# Substitutions in a minibinder against a DUF930 protein

The target was a DUF930 domain-containing protein from Ancylobacter.

Target sequence: MIRATRMLSEQALDSPRSRGLRRSLATLAGDERMAQLCDLEAMEQVQAWNASFQPDRLVDYALSDTRMEGDTLVAHGGAFRSRRQWYEISFRCELDPSQRKVIGFAFHVGEAIPRDEWAIDNLAASR

Starting binder sequence: MSRLEEVKKIIEEMDDLEPDELIELLLEVKDELTDDEIDEAIDAFLERLKERGEKLANLIHAKKLIREVVFKNQ

Predicted structure:
Amino acid sequence: MIRATRMLSEQALDSPRSRGLRRSLATLAGDERMAQLCDLEAMEQVQAWNASFQPDRLVDYALSDTRMEGDTLVAHGGAFRSRRQWYEISFRCELDPSQRKVIGFAFHVGEAIPRDEWAIDNLAASR
Amino acid sequence: MSRLEEVKKIIEEMDDLEPDELIELLLEVKDELTDDEIDEAIDAFLERLKERGEKLANLIHAKKLIREVVFKNQ
């Protein structure tokens, strides 16, 4: 896995252009809010790691369920969409519940997922 | 009809809400819109994604991505 040296999700949320979306995010139930913070961090980290990726959608449970290990959200079978193609991603997202932010992140970008393997209607319609 | 209103109508009629298609549209008309009008069009697109159930993390990142591409090409 690639270990992030700097968290990027807090900076993305602090933009004045995202104030309304940040407010909406803050109203989510705690476990859902934490999962979405991790998903945002993942997309920011992938784009920063390789600029040829332009993530515009991420499903952290696409290939297998996520799980919590203490205050760490573990996604073994996530997927993200970039340029109309889905790629596998796995990540570990360390959270600080008292500060409600991501404090550690590690990830691995896998292979492009063949179209016949991702039930396109379920991914396109529900996400 | 103003240019912004034409762009908003195109966005409302999109069947597939793809950021790449919005980017192409905005790059074609950016000289006819102010920066605030461009942002208004982006927000209209994102509202359609939100209405289709797109999660907030995806909206936040997509907004940043679309803005970076459109304003970088000024």

All structures and changes in binding described here were predicted computationally, and none was measured in the laboratory.

## Trial 1: R52V

R52, in the binder's third helix, made no consistent contact with the target. Its replacement by valine was predicted to be harmless. V52 was likewise out of contact, which probably explains the tolerance. The starting sequence remained the best design so far.

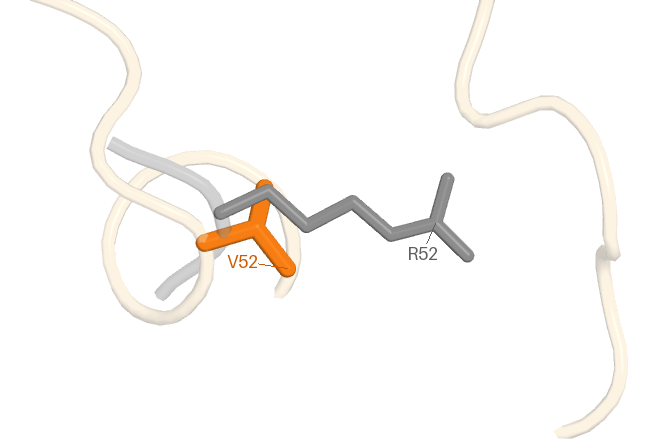
R52V, with no target residue near enough to draw; in the close-ups the old side chain is gray, the new one orange and target residues blue. Each close-up shows one of several predicted models, with close polar atoms joined by dashes; only those that persist from model to model count as bonds in the text.

## Trial 2: L65S

L65, in the binder's fourth helix, rested against target Q54. Serine was predicted to be harmless here and was not retained. It only grazed target Q47, Q54 and P55, suggesting that a large hydrophobic group added little at this polar edge.

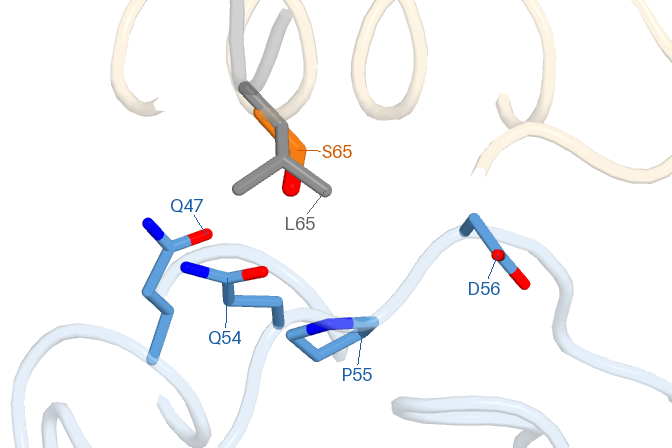
L65S beside target Q47, Q54, P55 and D56.

## Trial 3: R52Y

The binder's noncontacting R52 was next changed to tyrosine. This substitution was predicted to be harmless and was set aside. The ring just reached target R127, apparently too lightly to matter.

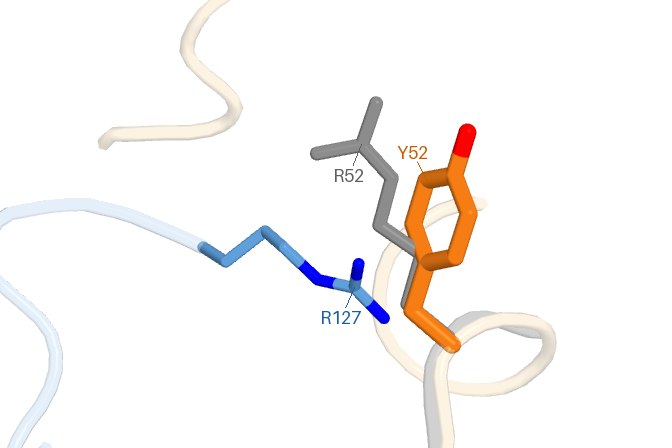
R52Y with target R127.

## Trial 4: A57V

A57, early in the binder's fourth helix, lay against target Q36 and L40 and hydrogen-bonded to Q36 through its backbone. Valine was predicted to be very harmful. It kept these contacts and reached target L25, but binder N58 lost its hydrogen bond to the backbone of target L58, and binder H61 no longer packed against target P55. The branched side chain probably wedged the helix out of its close fit.

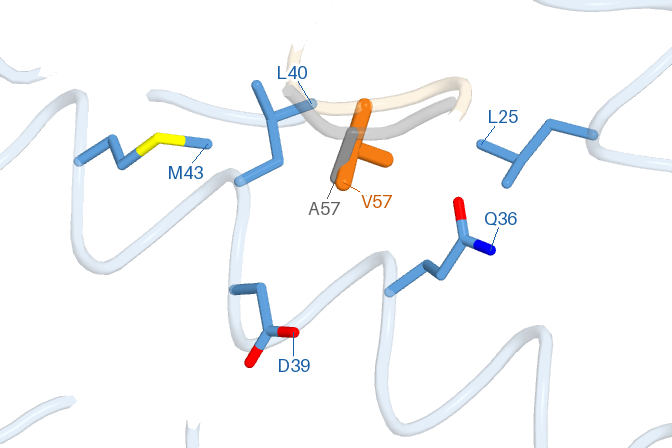
A57V among target L25, Q36, D39, L40 and M43.

## Trial 5: L59F

L59 of the binder's fourth helix packed against target L21. The change to phenylalanine was predicted to be harmful. The ring met the same leucine, while binder A57 and I60 gained contacts with target D39 and L13, respectively. These contacts did not explain the penalty.

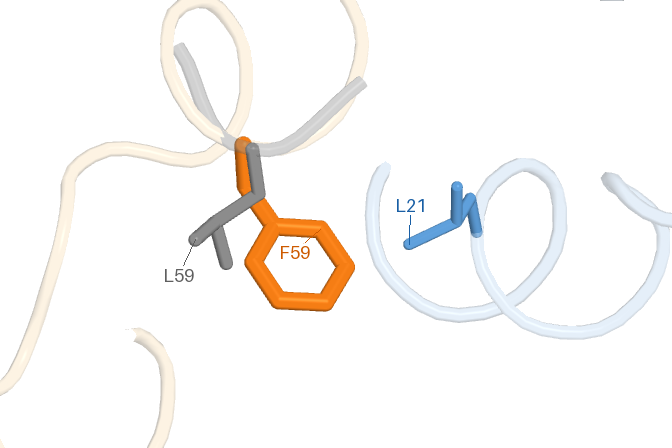
L59F against target L21.

## Trial 6: L49I and R67Q

L49, in the binder's third helix, lightly brushed target R57, while R67, in the fourth, lay against the similarly charged target R17. Together, L49I and R67Q were predicted to be harmful. Both new residues kept the same partners. Removing a positive charge beside R17 should have eased repulsion, so the cause was unclear and could not be assigned to either substitution.

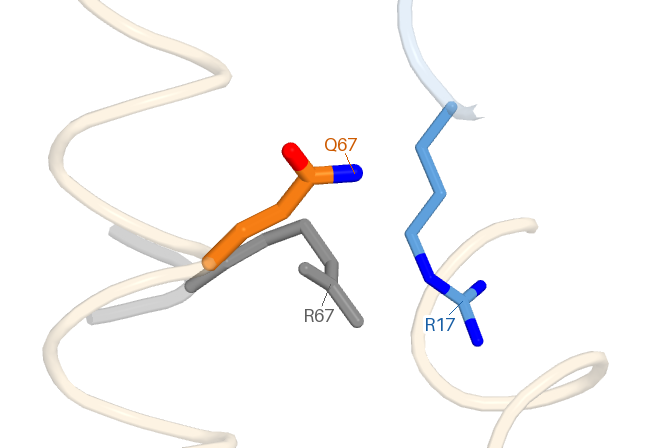
R67Q beside target R17.

## Trial 7: L56F and K63W

In the binder's fourth helix, L56 nestled against target S24, L25 and L28, with a backbone hydrogen bond to Q36. Binder K63 lay along target R17 and hydrogen-bonded to its backbone. Introducing L56F and K63W was predicted to be harmful. F56 preserved the leucine's contacts, whereas W63 touched target S15 and R17 without the hydrogen bond. Either ring may have been too bulky for its site.

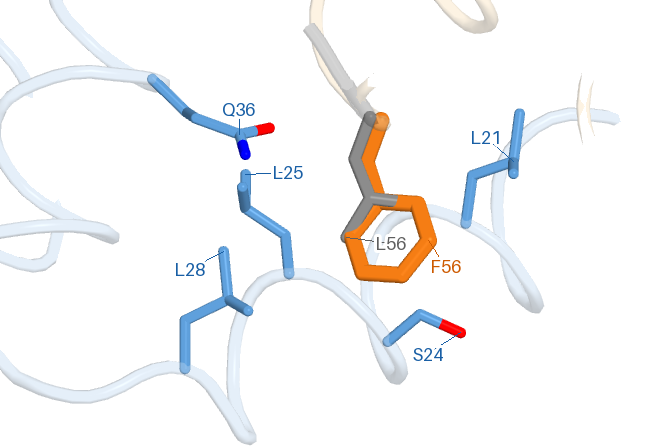
L56F among target L21, S24, L25, L28 and Q36.

## Trial 8: A57K

Binder A57, held against target Q36 and L40, was replaced with lysine. The predicted effect was harmful. K57 formed a salt bridge with target D39 and a hydrogen bond to the backbone of target L58, but binder K55 lost those very interactions. The new lysine thus seemed to displace an existing one while crowding a site suited to alanine. Its flexibility may explain why it cost less than valine.

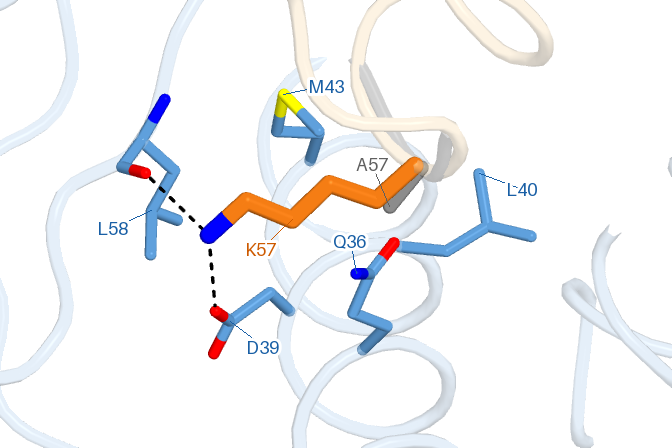
A57K with target Q36, D39, L40, M43 and L58.

## Trial 9: K63Y

Binder K63, which packed along target R17 and bonded to its backbone, was changed to tyrosine. The substitution was predicted to be harmless and was not kept. Y63 retained the packing without the hydrogen bond, and binder D43 gained a salt bridge to R17, perhaps in compensation. This tolerance cast some suspicion on L56F in trial 7, although tryptophan is larger than tyrosine.

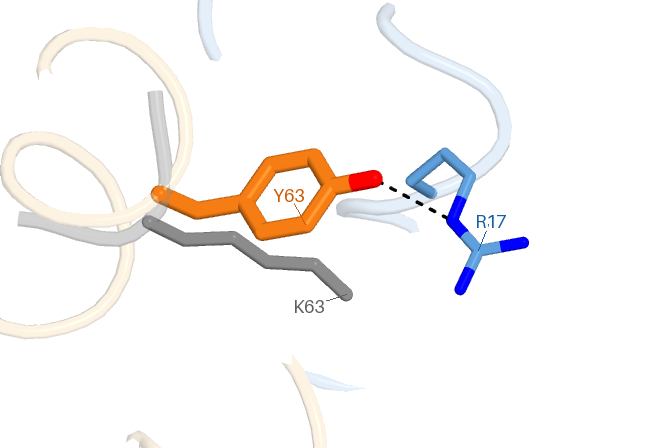
K63Y alongside target R17.

## Trial 10: P19V

P19, at the start of the binder's second helix, packed against target D56. Valine was predicted to be helpful, and the variant became the best design so far. V19 kept that contact, while binder E18 was no longer close to the negative charge of D56. Replacing the rigid proline may have let this segment settle more comfortably against the target.

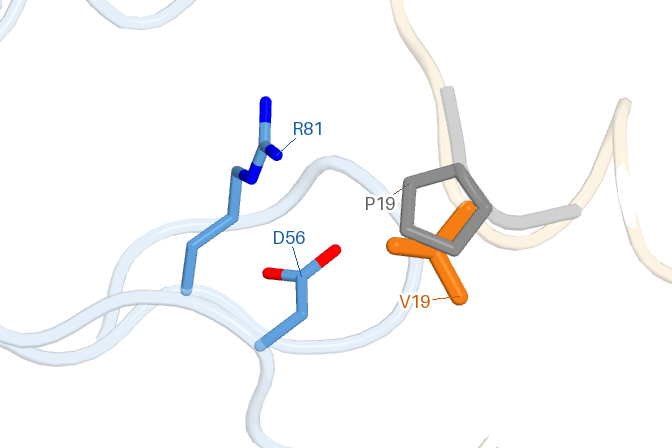
P19V near target D56 and R81.

## Trial 11: R67D and E68Q

In the binder's fourth helix, R67 lay against target R17 and E68 hydrogen-bonded to target Q47. The combination of R67D and E68Q was predicted to be harmful. D67 touched R17 without forming a salt bridge, and Q68 made only marginal contact with Q47. Binder K55 also lost its bonds to target D39 and the L58 backbone. These losses may have contributed, but the two substitutions could not be separated.

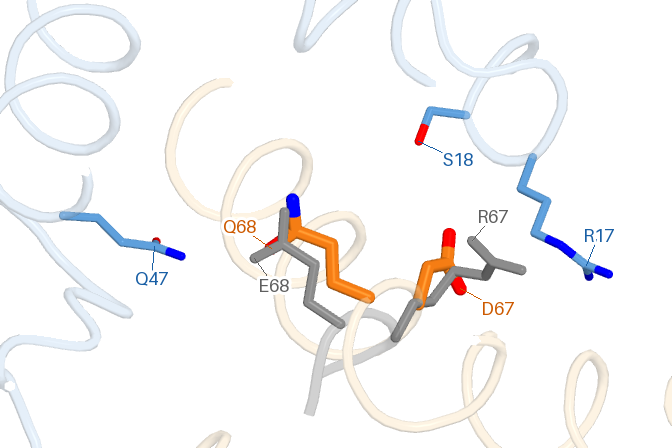
R67D and E68Q with target R17, S18 and Q47.

## Trial 12: K64V

K64, in the binder's fourth helix, touched target A12 and formed a salt bridge with target E44. Its replacement by valine was predicted to be helpful and joined P19V in the best design so far. V64 packed against both residues without the salt bridge, and binder I60 gained contact with A12. A compact nonpolar group probably suited this surface better than a flexible lysine, whose ion pair may have been worth little in competition with water.

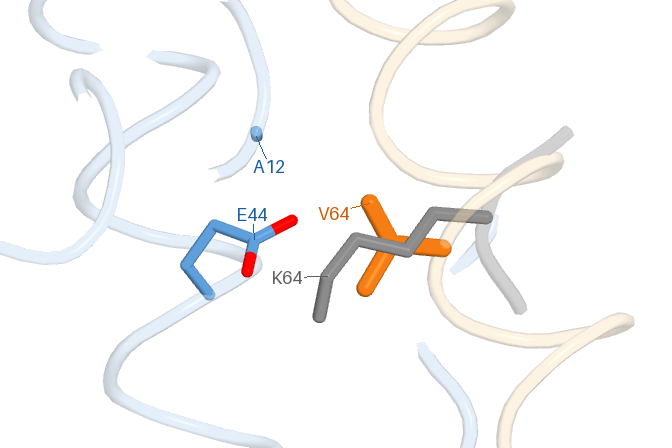
K64V beside target A12 and E44.

## Trial 13: K55E and I60Y

K55, in the loop before the binder's fourth helix, touched target Q36 and bonded to target D39 and the L58 backbone. Within that helix, I60 packed against target A12, L13, L21 and L40. Together, K55E and I60Y were predicted to be very harmful. E55 was left with a hydrogen bond to Q36, while Y60 lost L13 and hydrogen-bonded to target S18. A negative charge near D39 and a bulky polar ring in a hydrophobic patch were both plausible causes.

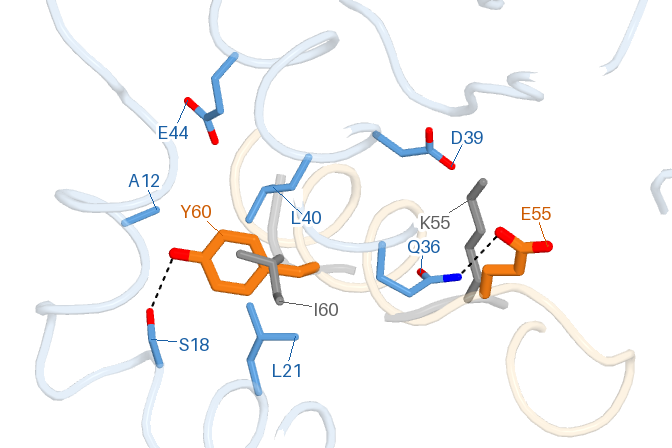
K55E and I60Y among target A12, S18, L21, Q36, D39, L40 and E44.

## Trial 14: D35P

D35, at the beginning of the binder's third helix, had no persistent target contact. Proline was predicted to be harmless and was not adopted. It also stayed clear of the target, and the first turn of a helix often accommodates this residue.

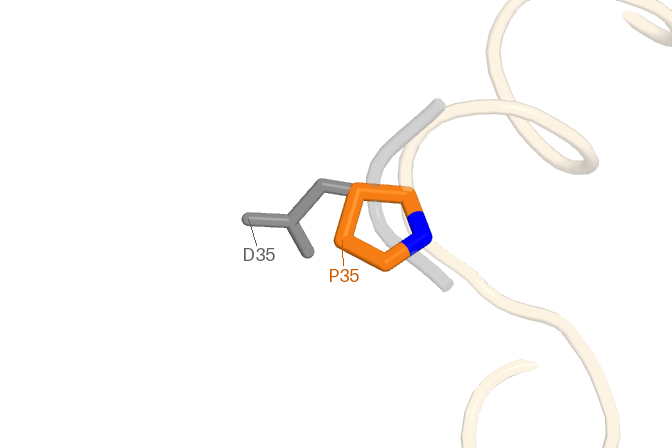
D35P, with no target residue close enough to be shown.

## Trial 15: E18A and N58D

E18, in the loop before the binder's second helix, formed a salt bridge with target R81, touched R84 and bonded to the R127 backbone, but also lay near the negatively charged target D56. N58, in the binder's fourth helix, packed against target R57 and bonded to the L58 backbone. The pair E18A and N58D was predicted to be helpful, and both were carried into the best design so far.

A18 kept only the R84 contact, and D58 preserved the asparagine's interactions. New hydrogen bonds ran from the backbones of binder D16, L17 and V19 to target R81, R57 and D56, respectively. Alanine may have let the loop approach more closely, and aspartate may have complemented the charge of R57, but neither was tested alone.

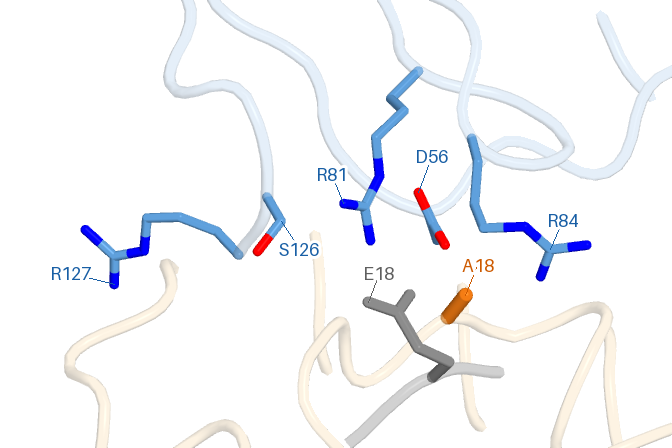
E18A with target D56, R81, R84, S126 and R127.

## Trial 16: L59F

Binder L59, still packed against target L21, was changed to phenylalanine in the updated design. As before, this was predicted to be harmful. F59 retained L21, but binder L56 lost contact with target L28, and binder I60 lost A12 while gaining L25. In both backgrounds the neighboring contacts shifted, suggesting that the ring disturbed how the helix sat.

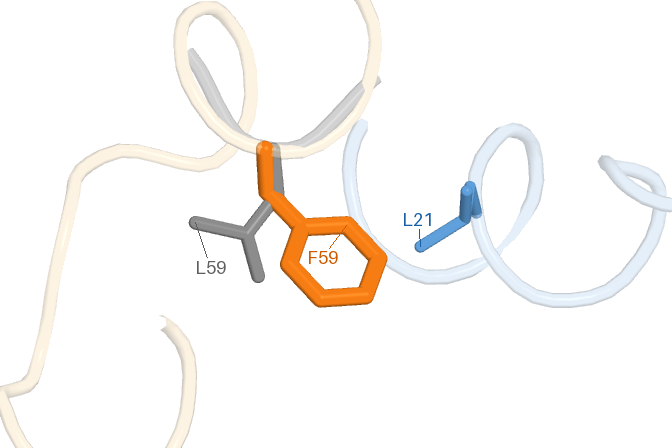
L59F next to target L21.

## Trial 17: K55Y and A57T

Binder K55 bonded to target D39 and the L58 backbone, and binder A57 fitted against target Q36 and L40. Combining K55Y with A57T was predicted to be very harmful. Y55 merely packed against Q36. T57 reached target L25, and binder D58 lost its contacts with target R57 and L58. The pattern recalled the similarly branched A57V, although losing the lysine could also have contributed.

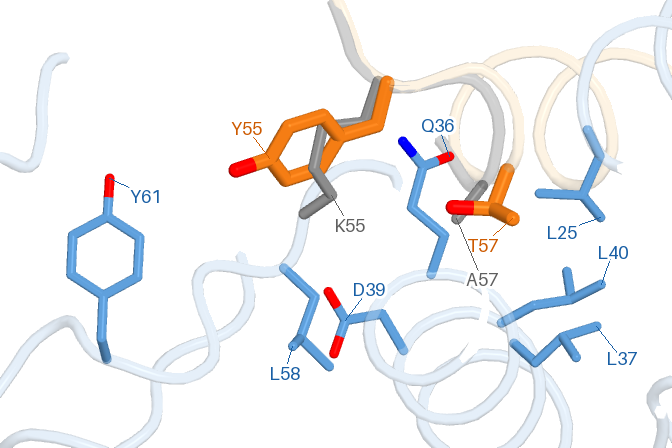
K55Y and A57T among target L25, Q36, L37, D39, L40, L58 and Y61.

## Trial 18: D20A and L49V

D20, in the binder's second helix, touched target R83 and formed a salt bridge with R84, though it lay near the like charge of target D56. Binder L49 only skimmed target R57. Jointly, D20A and L49V were predicted to be very harmful. The variant could not be placed reliably on the target, so its contacts could not be interpreted. Either the loss of a polar group at position 20 or weaker packing within the binder at 49 might have been responsible.

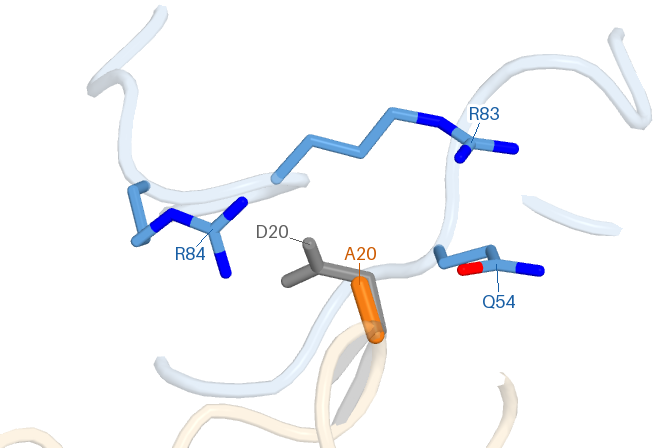
D20A near target Q54, R83 and R84, with the variant superimposed on the earlier design's pose.

## Trial 19: D20S

Binder D20, the salt-bridge partner of target R84, was changed to serine alone. This was predicted to be harmless and was not retained. S20 still touched target R83, and binder D16 took up a salt bridge with R84. The charge at position 20 therefore appeared dispensable, making its loss alone an unlikely explanation for trial 18.

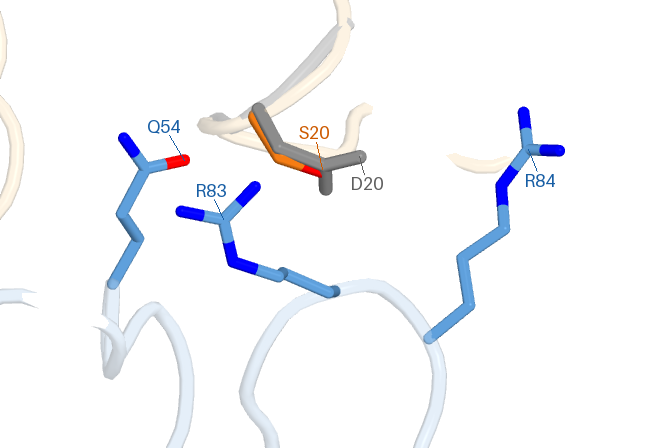
D20S near target Q54, R83 and R84.

## The final design and the target's preferences

The best design overall came from trial 15 and carried E18A, P19V, N58D and K64V. It was predicted to bind far better than the starting design, with a confidently modelled interface.

Final binder sequence: MSRLEEVKKIIEEMDDLAVDELIELLLEVKDELTDDEIDEAIDAFLERLKERGEKLADLIHAKVLIREVVFKNQ

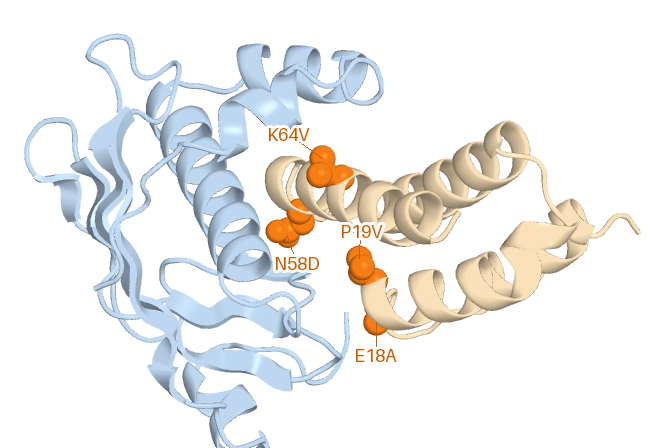
The final complex, with the target in pale blue, the binder in pale orange and the substituted side chains as orange spheres.

The predictions favored a closely seated fourth helix, with binder L56, A57, L59 and I60 covering the hydrophobic surface around target L21, L25, L28 and L40. Alanine was preferred at 57 and leucine at 59, and larger residues there are best avoided. Aromatic rings at 56 and 60 also fared poorly, though only in paired substitutions. At binder position 64, valine against target A12 was preferred to a salt-bridging lysine.

Polar contacts flanked this core. Binder K55 paired with target D39, and every variant that broke this pair was predicted to be harmful, although each had other changes too. Binder D58 bonded to the backbone of target L58, while binder H61, which was never varied, bonded to target E44 and the P55 backbone.

At the second patch, around target D56, R57, R81 and R84, the predictions favored valine over proline at binder position 19 and, together with D58, alanine at 18, with the binder's backbone supplying hydrogen bonds. Position 20 accepted aspartate or serine. Binder positions 35, 52, 63 and 65 tolerated the single substitutions tried, whereas 49 and 67, changed only in unfavorable pairs, warrant caution. Overall, the predictions favored compact side chains and a close backbone fit over added bulk or extra salt bridges.